# Designing a minibinder against an actinomycete TIGR00725 family protein

The target is a TIGR00725 family protein from Actinomycetes, or possibly one domain of it. Its binding site is a mostly helical surface with exposed nonpolar side chains and some charged ones, and the binder is a helical miniprotein of 77 residues. Every structure and outcome here is a computer model's view of the interface, and none comes from a lab measurement.

Target sequence: MRTLHIGVIGPSAAAVTLCAQARTAGAMLATAGVAVVVGGTDGVSRAAAEGAASSGGTVIGFLTGYARSTVQLPLTVAVPTGIGELSNGLLVRSCDALLSIGGGWGTLMEVALAQRTEVPVVSLDGWVLSDGAGQPIAGPTAAATVDEAVEMVRRAAAQRRSTDEHRIG

Starting binder sequence: GALEKARKVLRRKIREAKDEDVRAIAEFLLKNVSNDIAINIDVPYYEKEVEEHGLEKDREKLAIALEAKKIVDEGKQ

Predicted complex (target, then binder):
């Protein structure tokens, strides 16, 4: 049975509250034995990585550049992709589920890809999506608290992992 | 109990806060007072901010986090 991979995504310029939420979520996921996956180097990504590392967790970073030595994050595994923002796609496709904290255009890109490729997304203070007529459309599953968000995203990730392992095994 | 005492203190800090970030951290802690990780995880981060920057708001964030942690921890002993 493979380790759950959960991406924590959000803005690089994040308010102090979003960072506090991300740091707490990262620590909770790590304590639960989940590998925390991040793509950015600041804001929500940094806070999640710091929280997970402080709890002894595995932290996997998908880096936009070519070199591991230019990143000041507490990563267990650094993956220098060299493909810029396209690394967001690798992050999404590498995770069993995503926890989206806050907004931002880069976060929206990851949410959109996850929705299109059926990777579950749980949101905390995140995007609410509407069509051009202003009607709500299916988007991330919203959580009200960090506790709820972590519980929901872990459950979604475990369900997806179980389906994959059954088919492959 | 201790959680109610911590909530009462945090509500006062929210009302008294002059800085938006200080108020936001107190609100975050109030919302998450029963989550042991949430109460503890940011203390070293705020300690580092005080050491590196030394701004009044940095000291206030640390003080609020430490007081909430102290009240919650005392309720466990």
């Amino acid at each position: 049975m493979r380790t759950l991979h959960i991406g924590v995504i959000g803005p690089s310029a994040a308010a102090v509250t979003l960072c506090a939420q991300a740091r707490t979520a990262g620590a909770m996921l790590a304590t639960a034995g989940v590998a925390v996956v991040v793509g950015g180097t600041d804001g929500v990504s940094r806070a999640a990585a710091e929280g997970a590392a402080s709890s002894g967790g595995t932290v996997i970073g998908f880096l936009t550049g070519y070199a591991r030595s230019t990143v000041q994050l507490p990563l267990t595994v650094a993956v220098p992709t060299g493909i810029g923002e396209l690394s967001n796609g690798l992050l999404v496709r590498s995770c069993d589920a995503l926890l989206s904290i806050g907004g931002g255009w880069g976060t929206l890109m990851e949410v959109a890809l996850a929705q299109r490729t059926e990777v579950p997304v749980v949101s905390l203070d995140g995007w609410v999506l509407s069509d051009g007529a202003g009607q709500p459309i299916a988007g991330p599953t919203a959580a009200a608290t960090v506790d709820e968000a972590v519980e929901m995203v872990r459950r979604a990730a475990a369900q997806r992992r179980s389906t994959d392992e059954h088919r492959i095994g | 109990g201790a959680l109610e005492k911590a909530r009462k203190v945090l509500r006062r800090k929210i009302r008294e806060a002059k800085d938006e970030d200080v108020r936001a951290i107190a609100e975050f802690l109030l919302k998450n007072v029963s989550n042991d990780i949430a109460i503890n995880i940011d203390v070293p981060y705020y300690e580092k901010e005080v050491e590196e920057h030394g701004l009044e708001k940095d000291r206030e964030k640390l003080a609020i986090a430490l007081e909430a942690k102290k009240i919650v921890d005392e309720g466990k002993q």

Binder helix 2 lays Asp21 and Ile25 against target Val16 and Phe28 against target Ala20 and Gln21, while its Lys31 hydrogen-bonds to the backbone of target Ala144. In the following loop, binder Asn35 hydrogen-bonds to target Asp147. Helix 3 sets Ile37 against target Thr24, Ala27 and Met28, and Ile41 against target Arg23 and Ala27. Binder Tyr45 also leans on that arginine, and binder Asp42 forms a salt bridge with it.

All substitutions are in the binder. Each mutant is made from, and compared with, the current lead, which is the best design up to that point.

## Around target Arg23 and Val16

D42N/P44E is predicted to leave the binder's hold on the target far looser than in the starting design. Asn42 lacks the charge that pairs Asp42 with target Arg23, and binder Pro44 has no stable target contact to lose. The model cannot place this mutant reliably, and the effects of the substitutions cannot be separated. The starting design remains the current lead.

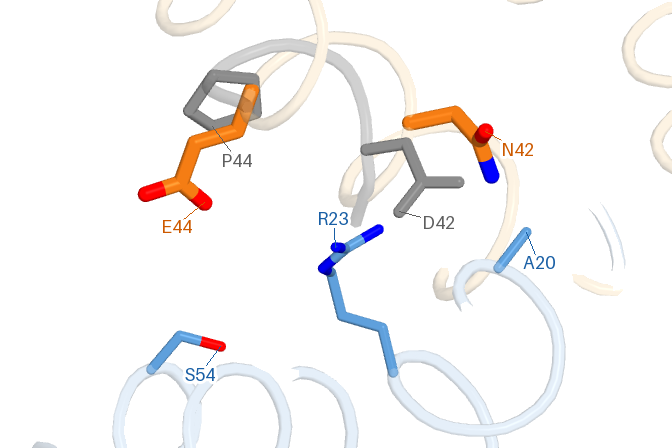
D42N/P44E laid onto the earlier design's pose near target Ala20, Arg23 and Ser54, with old side chains in gray, new ones in orange and target residues in blue. Dashes in these pictures mark polar contacts in a single prediction; the discussion ignores those that don't recur across predictions.

In this model, I25F/D42N appears to leave the binder better at binding the target. Phe25 covers target Val16 as isoleucine did, but offers a broader nonpolar face. Asn42 replaces the salt bridge to target Arg23 with a hydrogen bond, and binder Ile37 loses touch with target Thr24. The salt bridge is evidently dispensable in this setting, although neither substitution can claim the gain alone. Both carry forward into the new current lead.

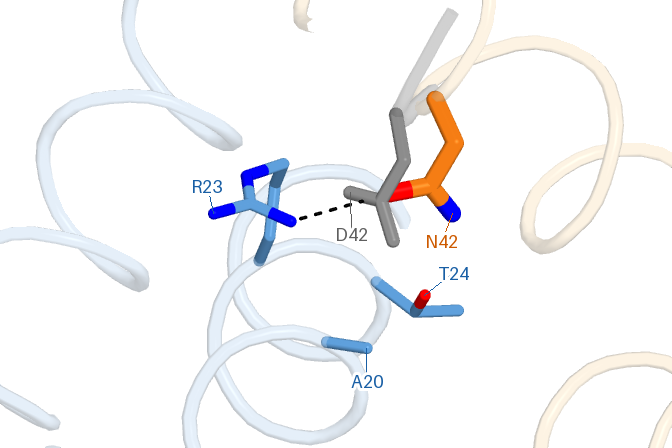
D42N beside target Ala20, Arg23 and Thr24.

The expected effect of F25L on affinity is strongly detrimental. With leucine in place of the ring that rests on target Val16, the model finds no dependable binding mode. Leucine is also hydrophobic, so nonpolar character alone seems insufficient, and the ring's shape may matter. The substitution is dropped.

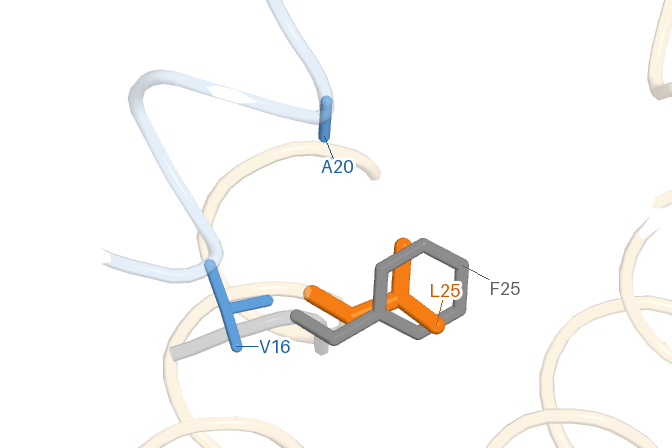
F25L laid onto the earlier design's pose near target Val16 and Ala20.

Once F25G/I41L is in the sequence, predicted affinity is lower. Gly25 gives up target Val16 and only grazes Thr17, while Leu41 keeps target Arg23 but loses Ala27 and Gly51, both of which Ile41 reaches in the current lead. Binder Asp21 and Lys31 lose their contacts as Ile37 and Asn42 engage target Thr24 and Asn42 meets Ala20, suggesting that the binder shifts. The contacts do not explain why this pair costs less than F25L. It is not kept.

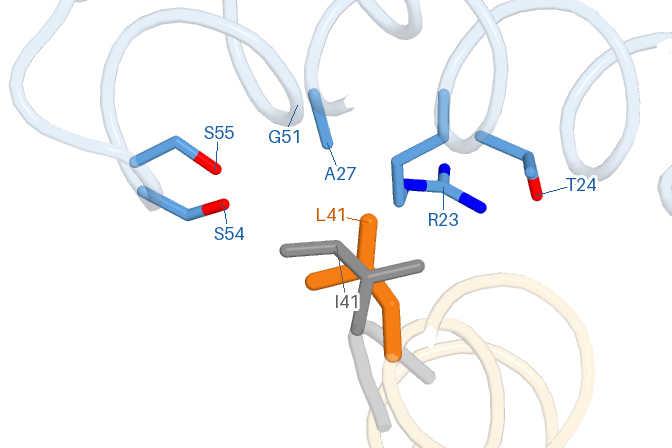
I41L among target Arg23, Thr24, Ala27 and Gly51.

## The binder's N-terminus, helix 3 and the loop before it

The G1S form of the binder is predicted to grip the target about as tightly as the current lead. Neither glycine nor serine at this terminus makes a lasting target contact, so little change is unsurprising. Gly1 stays.

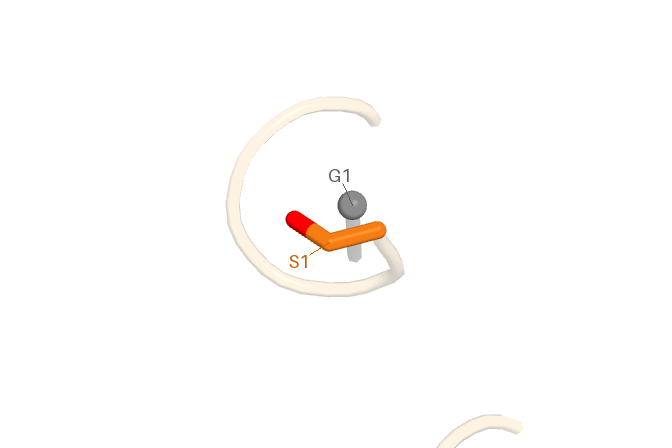
G1S, with no target residue close enough to be drawn.

The model rates I37W a setback. Tryptophan keeps the isoleucine's contacts with target Ala27 and Met28 and extends to Thr31. Binder Phe25 also gains target Ala20, and binder Ile41 and Asn42 gain target Thr24. A wider footprint is not necessarily a better fit, and the bulky indole may nudge the helices out of their preferred seating. Ile37 stays.

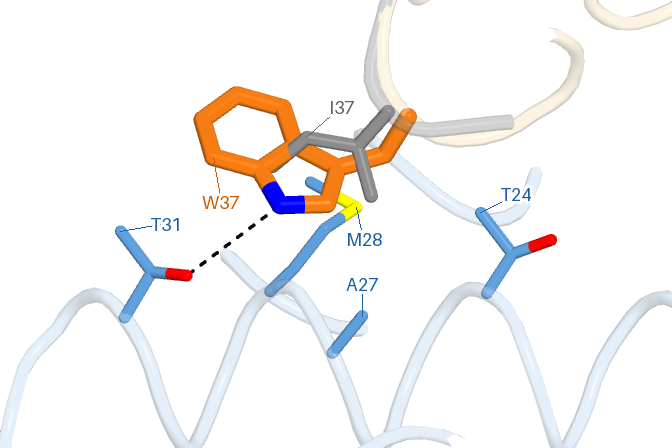
I37W beside target Thr24, Ala27, Met28 and Thr31.

N42A leaves the modelled hold on the target much looser than that of the current lead. Alanine cannot accept the hydrogen bond that target Arg23 donates to Asn42, and the binder's placement becomes uncertain. Since aspartate and asparagine can each engage the arginine, position 42 probably needs a polar acceptor. The mutant is discarded.

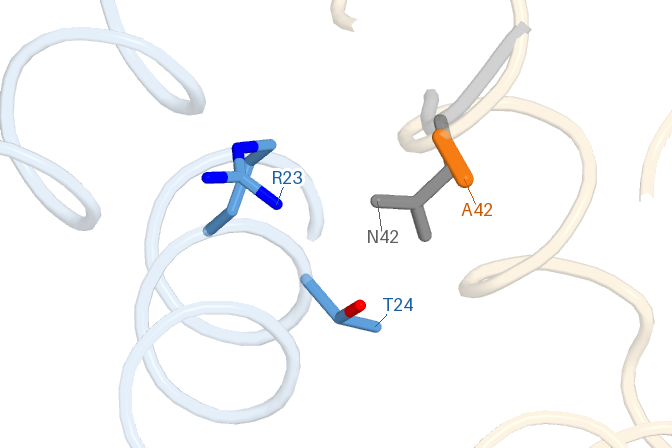
N42A laid onto the earlier design's pose near target Arg23 and Thr24.

N35F/I37Y appears in the model to make the binder far worse at binding the target. Phe35 cannot reproduce the asparagine's hydrogen bond to target Asp147 and finds no other regular partner. Tyr37 holds target Met28 and reaches Thr31 but leaves Ala27. Either change could be responsible, and neither is kept.

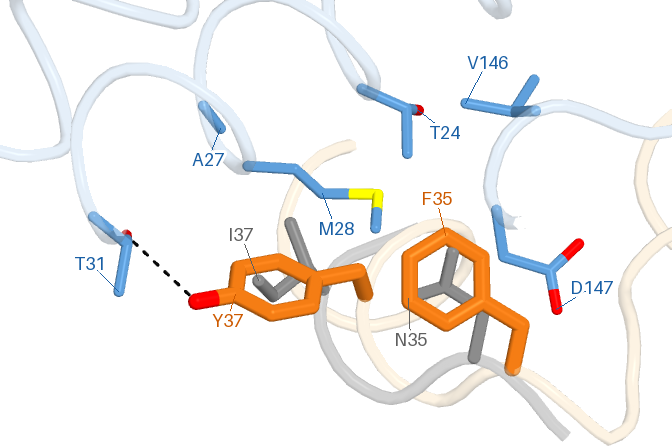
N35F/I37Y near target Ala27, Met28, Thr31 and Asp147.

For I41Y, the computed effect on affinity is severely detrimental. Ile41 fits against target Arg23, Ala27 and Gly51, whereas the tyrosine mutant has no trustworthy bound arrangement. Alanine and glycine let a partner helix come close, which may leave too little room for a rigid ring. The current lead stands.

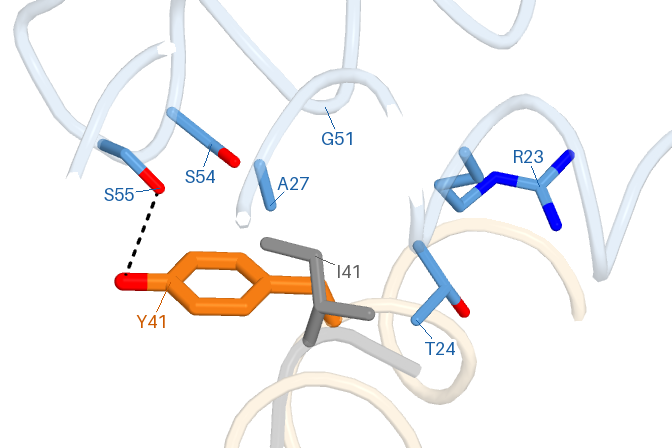
I41Y among target Arg23, Ala27, Gly51 and Ser54.

## Binder helix 2 and the rim of the interface

With N32I in the sequence, affinity is expected to be much lower. Asn32 only brushes target Val146, and isoleucine makes no persistent contact despite that nonpolar neighbour. Binder Asp21 loses target Val16 and Lys31 loses its bond to the Ala144 backbone, while binder Phe28 gains target Thr17 and Asn42 gains Ala20 and Thr24. The cost may come from helix 2 being reseated, since the original contact is so light. Asn32 stays.

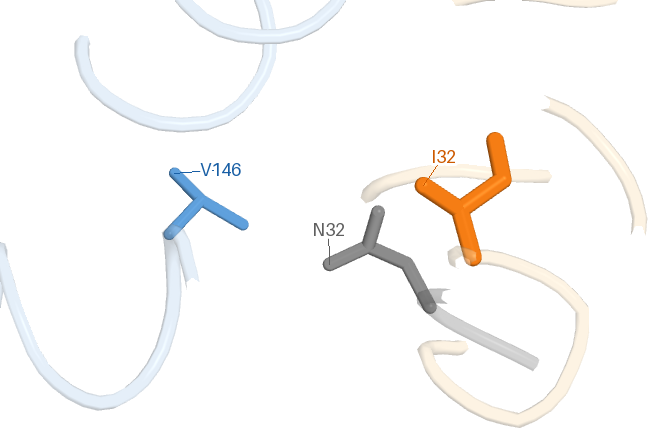
N32I beside target Val146.

The I37A/Y46K form is predicted to grip the target far less tightly. Alanine removes most of the side chain that covers target Ala27 and Met28. Lysine replaces a tyrosine that skims target Val16 and Arg23, potentially bringing like charges together. Both are plausible liabilities, but the model settles on no credible pose that could tell them apart. The pair is dropped.

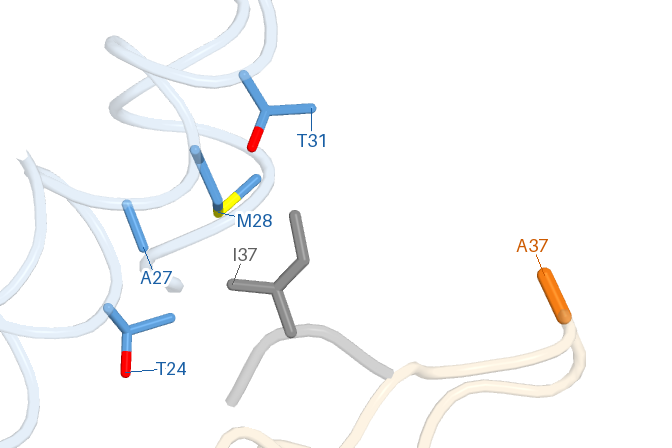
I37A laid onto the earlier design's pose near target Thr24, Ala27, Met28 and Thr31.

D21P/Y46L amounts to a predicted setback. Pro21 no longer rests on target Val16, and Leu46 loses the tyrosine's faint contacts with Val16 and Arg23. A new hydrogen bond from binder Asn42 to target Thr24 does not make up the difference. Thinner coverage of Val16, or proline's effect on the helix, could account for the decline. Neither substitution carries forward.

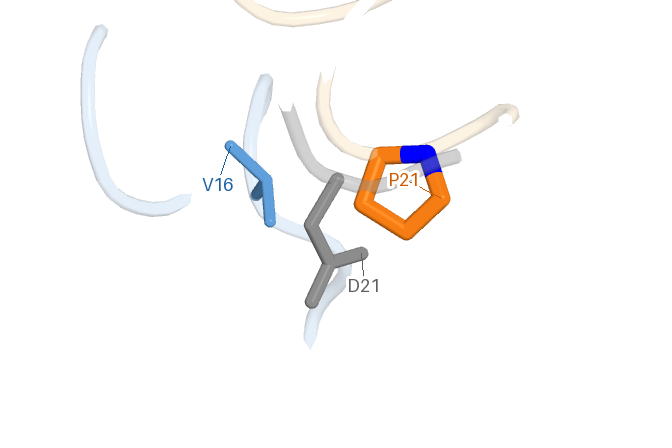
D21P beside target Val16.

F28L is modelled as greatly loosening the binder's hold relative to the current lead. Leucine still touches target Ala20 and Gln21 and adds Thr17, so the local picture looks harmless. Elsewhere, however, binder Phe25 leaves target Val16, Ile41 leaves Ala27, and Asn42 loses its hydrogen bond to Arg23. The ring at position 28 seems to set the seating of both helices, and it stays.

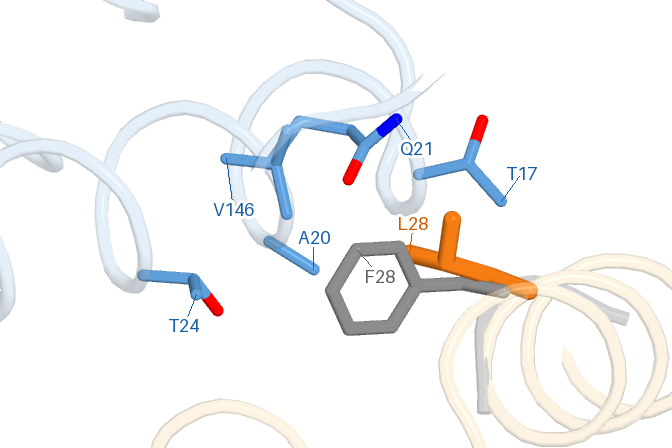
F28L among target Thr17, Ala20, Gln21 and Thr24.

In this model, F28M/Y45R appears to leave the binder much worse at binding. Flexible methionine replaces the ring against target Ala20 and Gln21. Arginine replaces a tyrosine that both lies against target Arg23 and hydrogen-bonds to it in the current lead, so repulsion is possible. No convincing complex emerges, and the blame cannot be divided. The mutant is set aside.

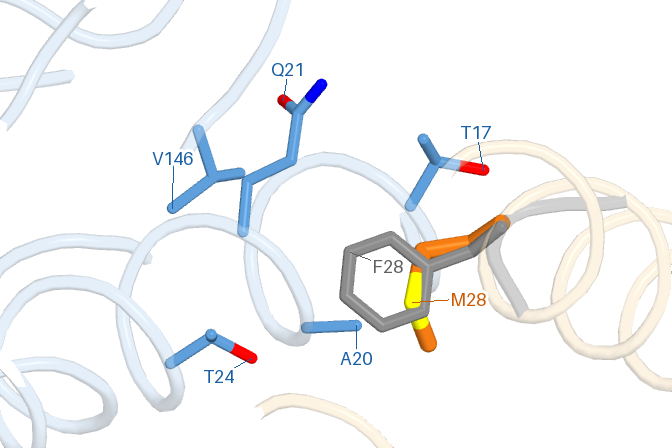
F28M laid onto the earlier design's pose near target Thr17, Ala20, Gln21 and Thr24.

The predicted effect of A24D/E47K on affinity is detrimental. Binder position 24 makes only glancing contact with target Thr17 as either alanine or aspartate, and position 47 has no regular partner before or after. The contacts do not explain this result. The current lead is retained.

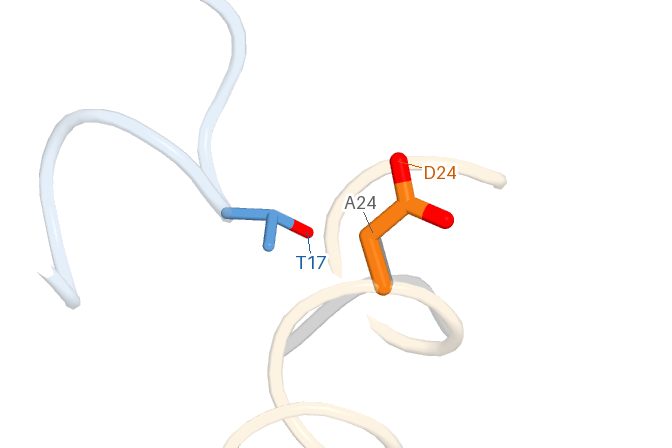
A24D beside target Thr17.

Once A24V/N35T is in place, computed affinity is far lower. Val24 trades the alanine's faint touch on target Thr17 for contact with Val16, and binder Ile41 gains target Thr24. The shorter Thr35, however, scarcely reaches target Asp147 and loses the hydrogen bond. That loss also occurs in N35F/I37Y, which suggests that the bond matters, though neither mutant isolates it. The pair is not kept.

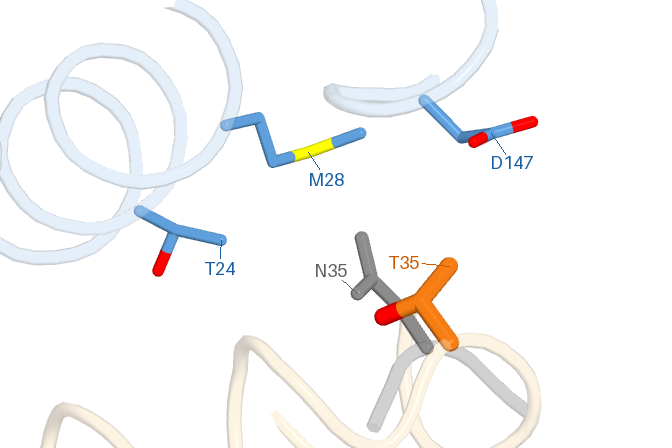
N35T near target Thr24, Met28 and Asp147.

## The nonpolar patches at target Ala27 and Val16

The I41V form of the binder is predicted to grip the target more tightly. Valine keeps the contacts with target Arg23 and Ala27 and gives up the one with Gly51. It has isoleucine's branching next to the backbone with one carbon fewer, which may let helix 3 settle more comfortably. That reading fits the poor result with tyrosine and the loss of Ala27 contact in the mutant carrying leucine. This mutant becomes the current lead.

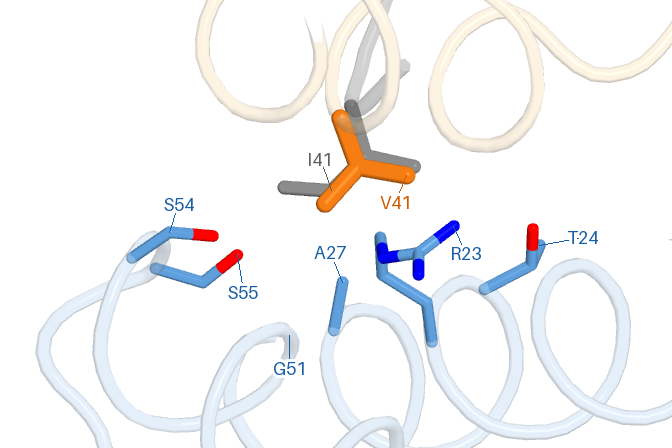
I41V among target Arg23, Ala27, Gly51 and Ser54.

F25Y/I37V comes out of the model as a major setback. Tyr25 contacts target Ala20 instead of Val16, while Val37 keeps target Ala27 and Met28 and adds Thr24. The added hydroxyl may steer the ring away from its nonpolar partner, but the smaller side chain at 37 could also contribute. Neither is adopted.

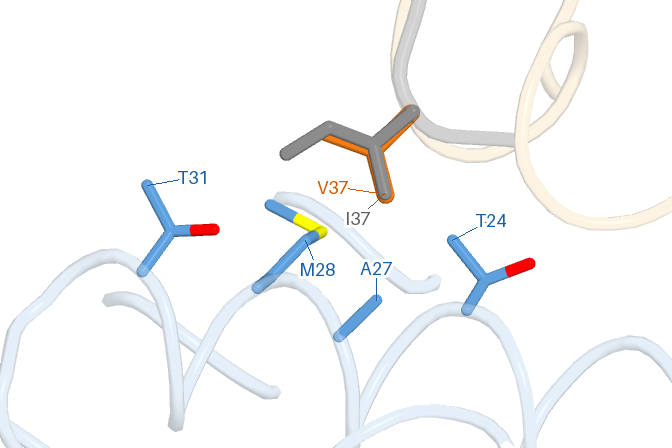
I37V beside target Thr24, Ala27, Met28 and Thr31.

## The interface as a whole

The best design overall carries I25F/I41V/D42N. It is predicted to bind better than the starting design, and the model is confident in its interface.

Final binder sequence: GALEKARKVLRRKIREAKDEDVRAFAEFLLKNVSNDIAINVNVPYYEKEVEEHGLEKDREKLAIALEAKKIVDEGKQ

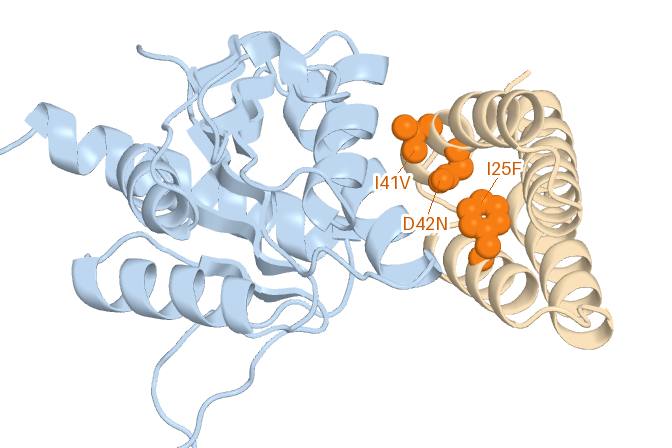
The whole final complex, with the target in pale blue, the binder in pale orange and the side chains changed by I25F/I41V/D42N as orange spheres.

On binder helix 2, the predictions favor phenylalanine at 25 over target Val16 and at 28 over target Ala20 and Gln21. On helix 3, they favor branched aliphatic side chains, with isoleucine at 37 against target Ala27 and Met28 and the more compact valine at 41 against target Arg23 and Ala27. That arginine is best served by a polar acceptor at binder position 42, here asparagine, with Tyr45 alongside. At the edges, the favored design keeps binder Asp21 on target Val16, Lys31 bonded to the target Ala144 backbone, Asn35 bonded to target Asp147, and asparagine at 32.

The predictions argue against leucine at binder positions 25 and 28, large aromatics at 37 and 41, alanine at 42 and isoleucine at 32. Less certainly, since the evidence comes from paired substitutions, they disfavor losing the Asp147 hydrogen bond or placing positive charge near target Arg23. Across this site, they favor side chains that fit closely and preserve the seating of both helices over ones that simply reach more of the target.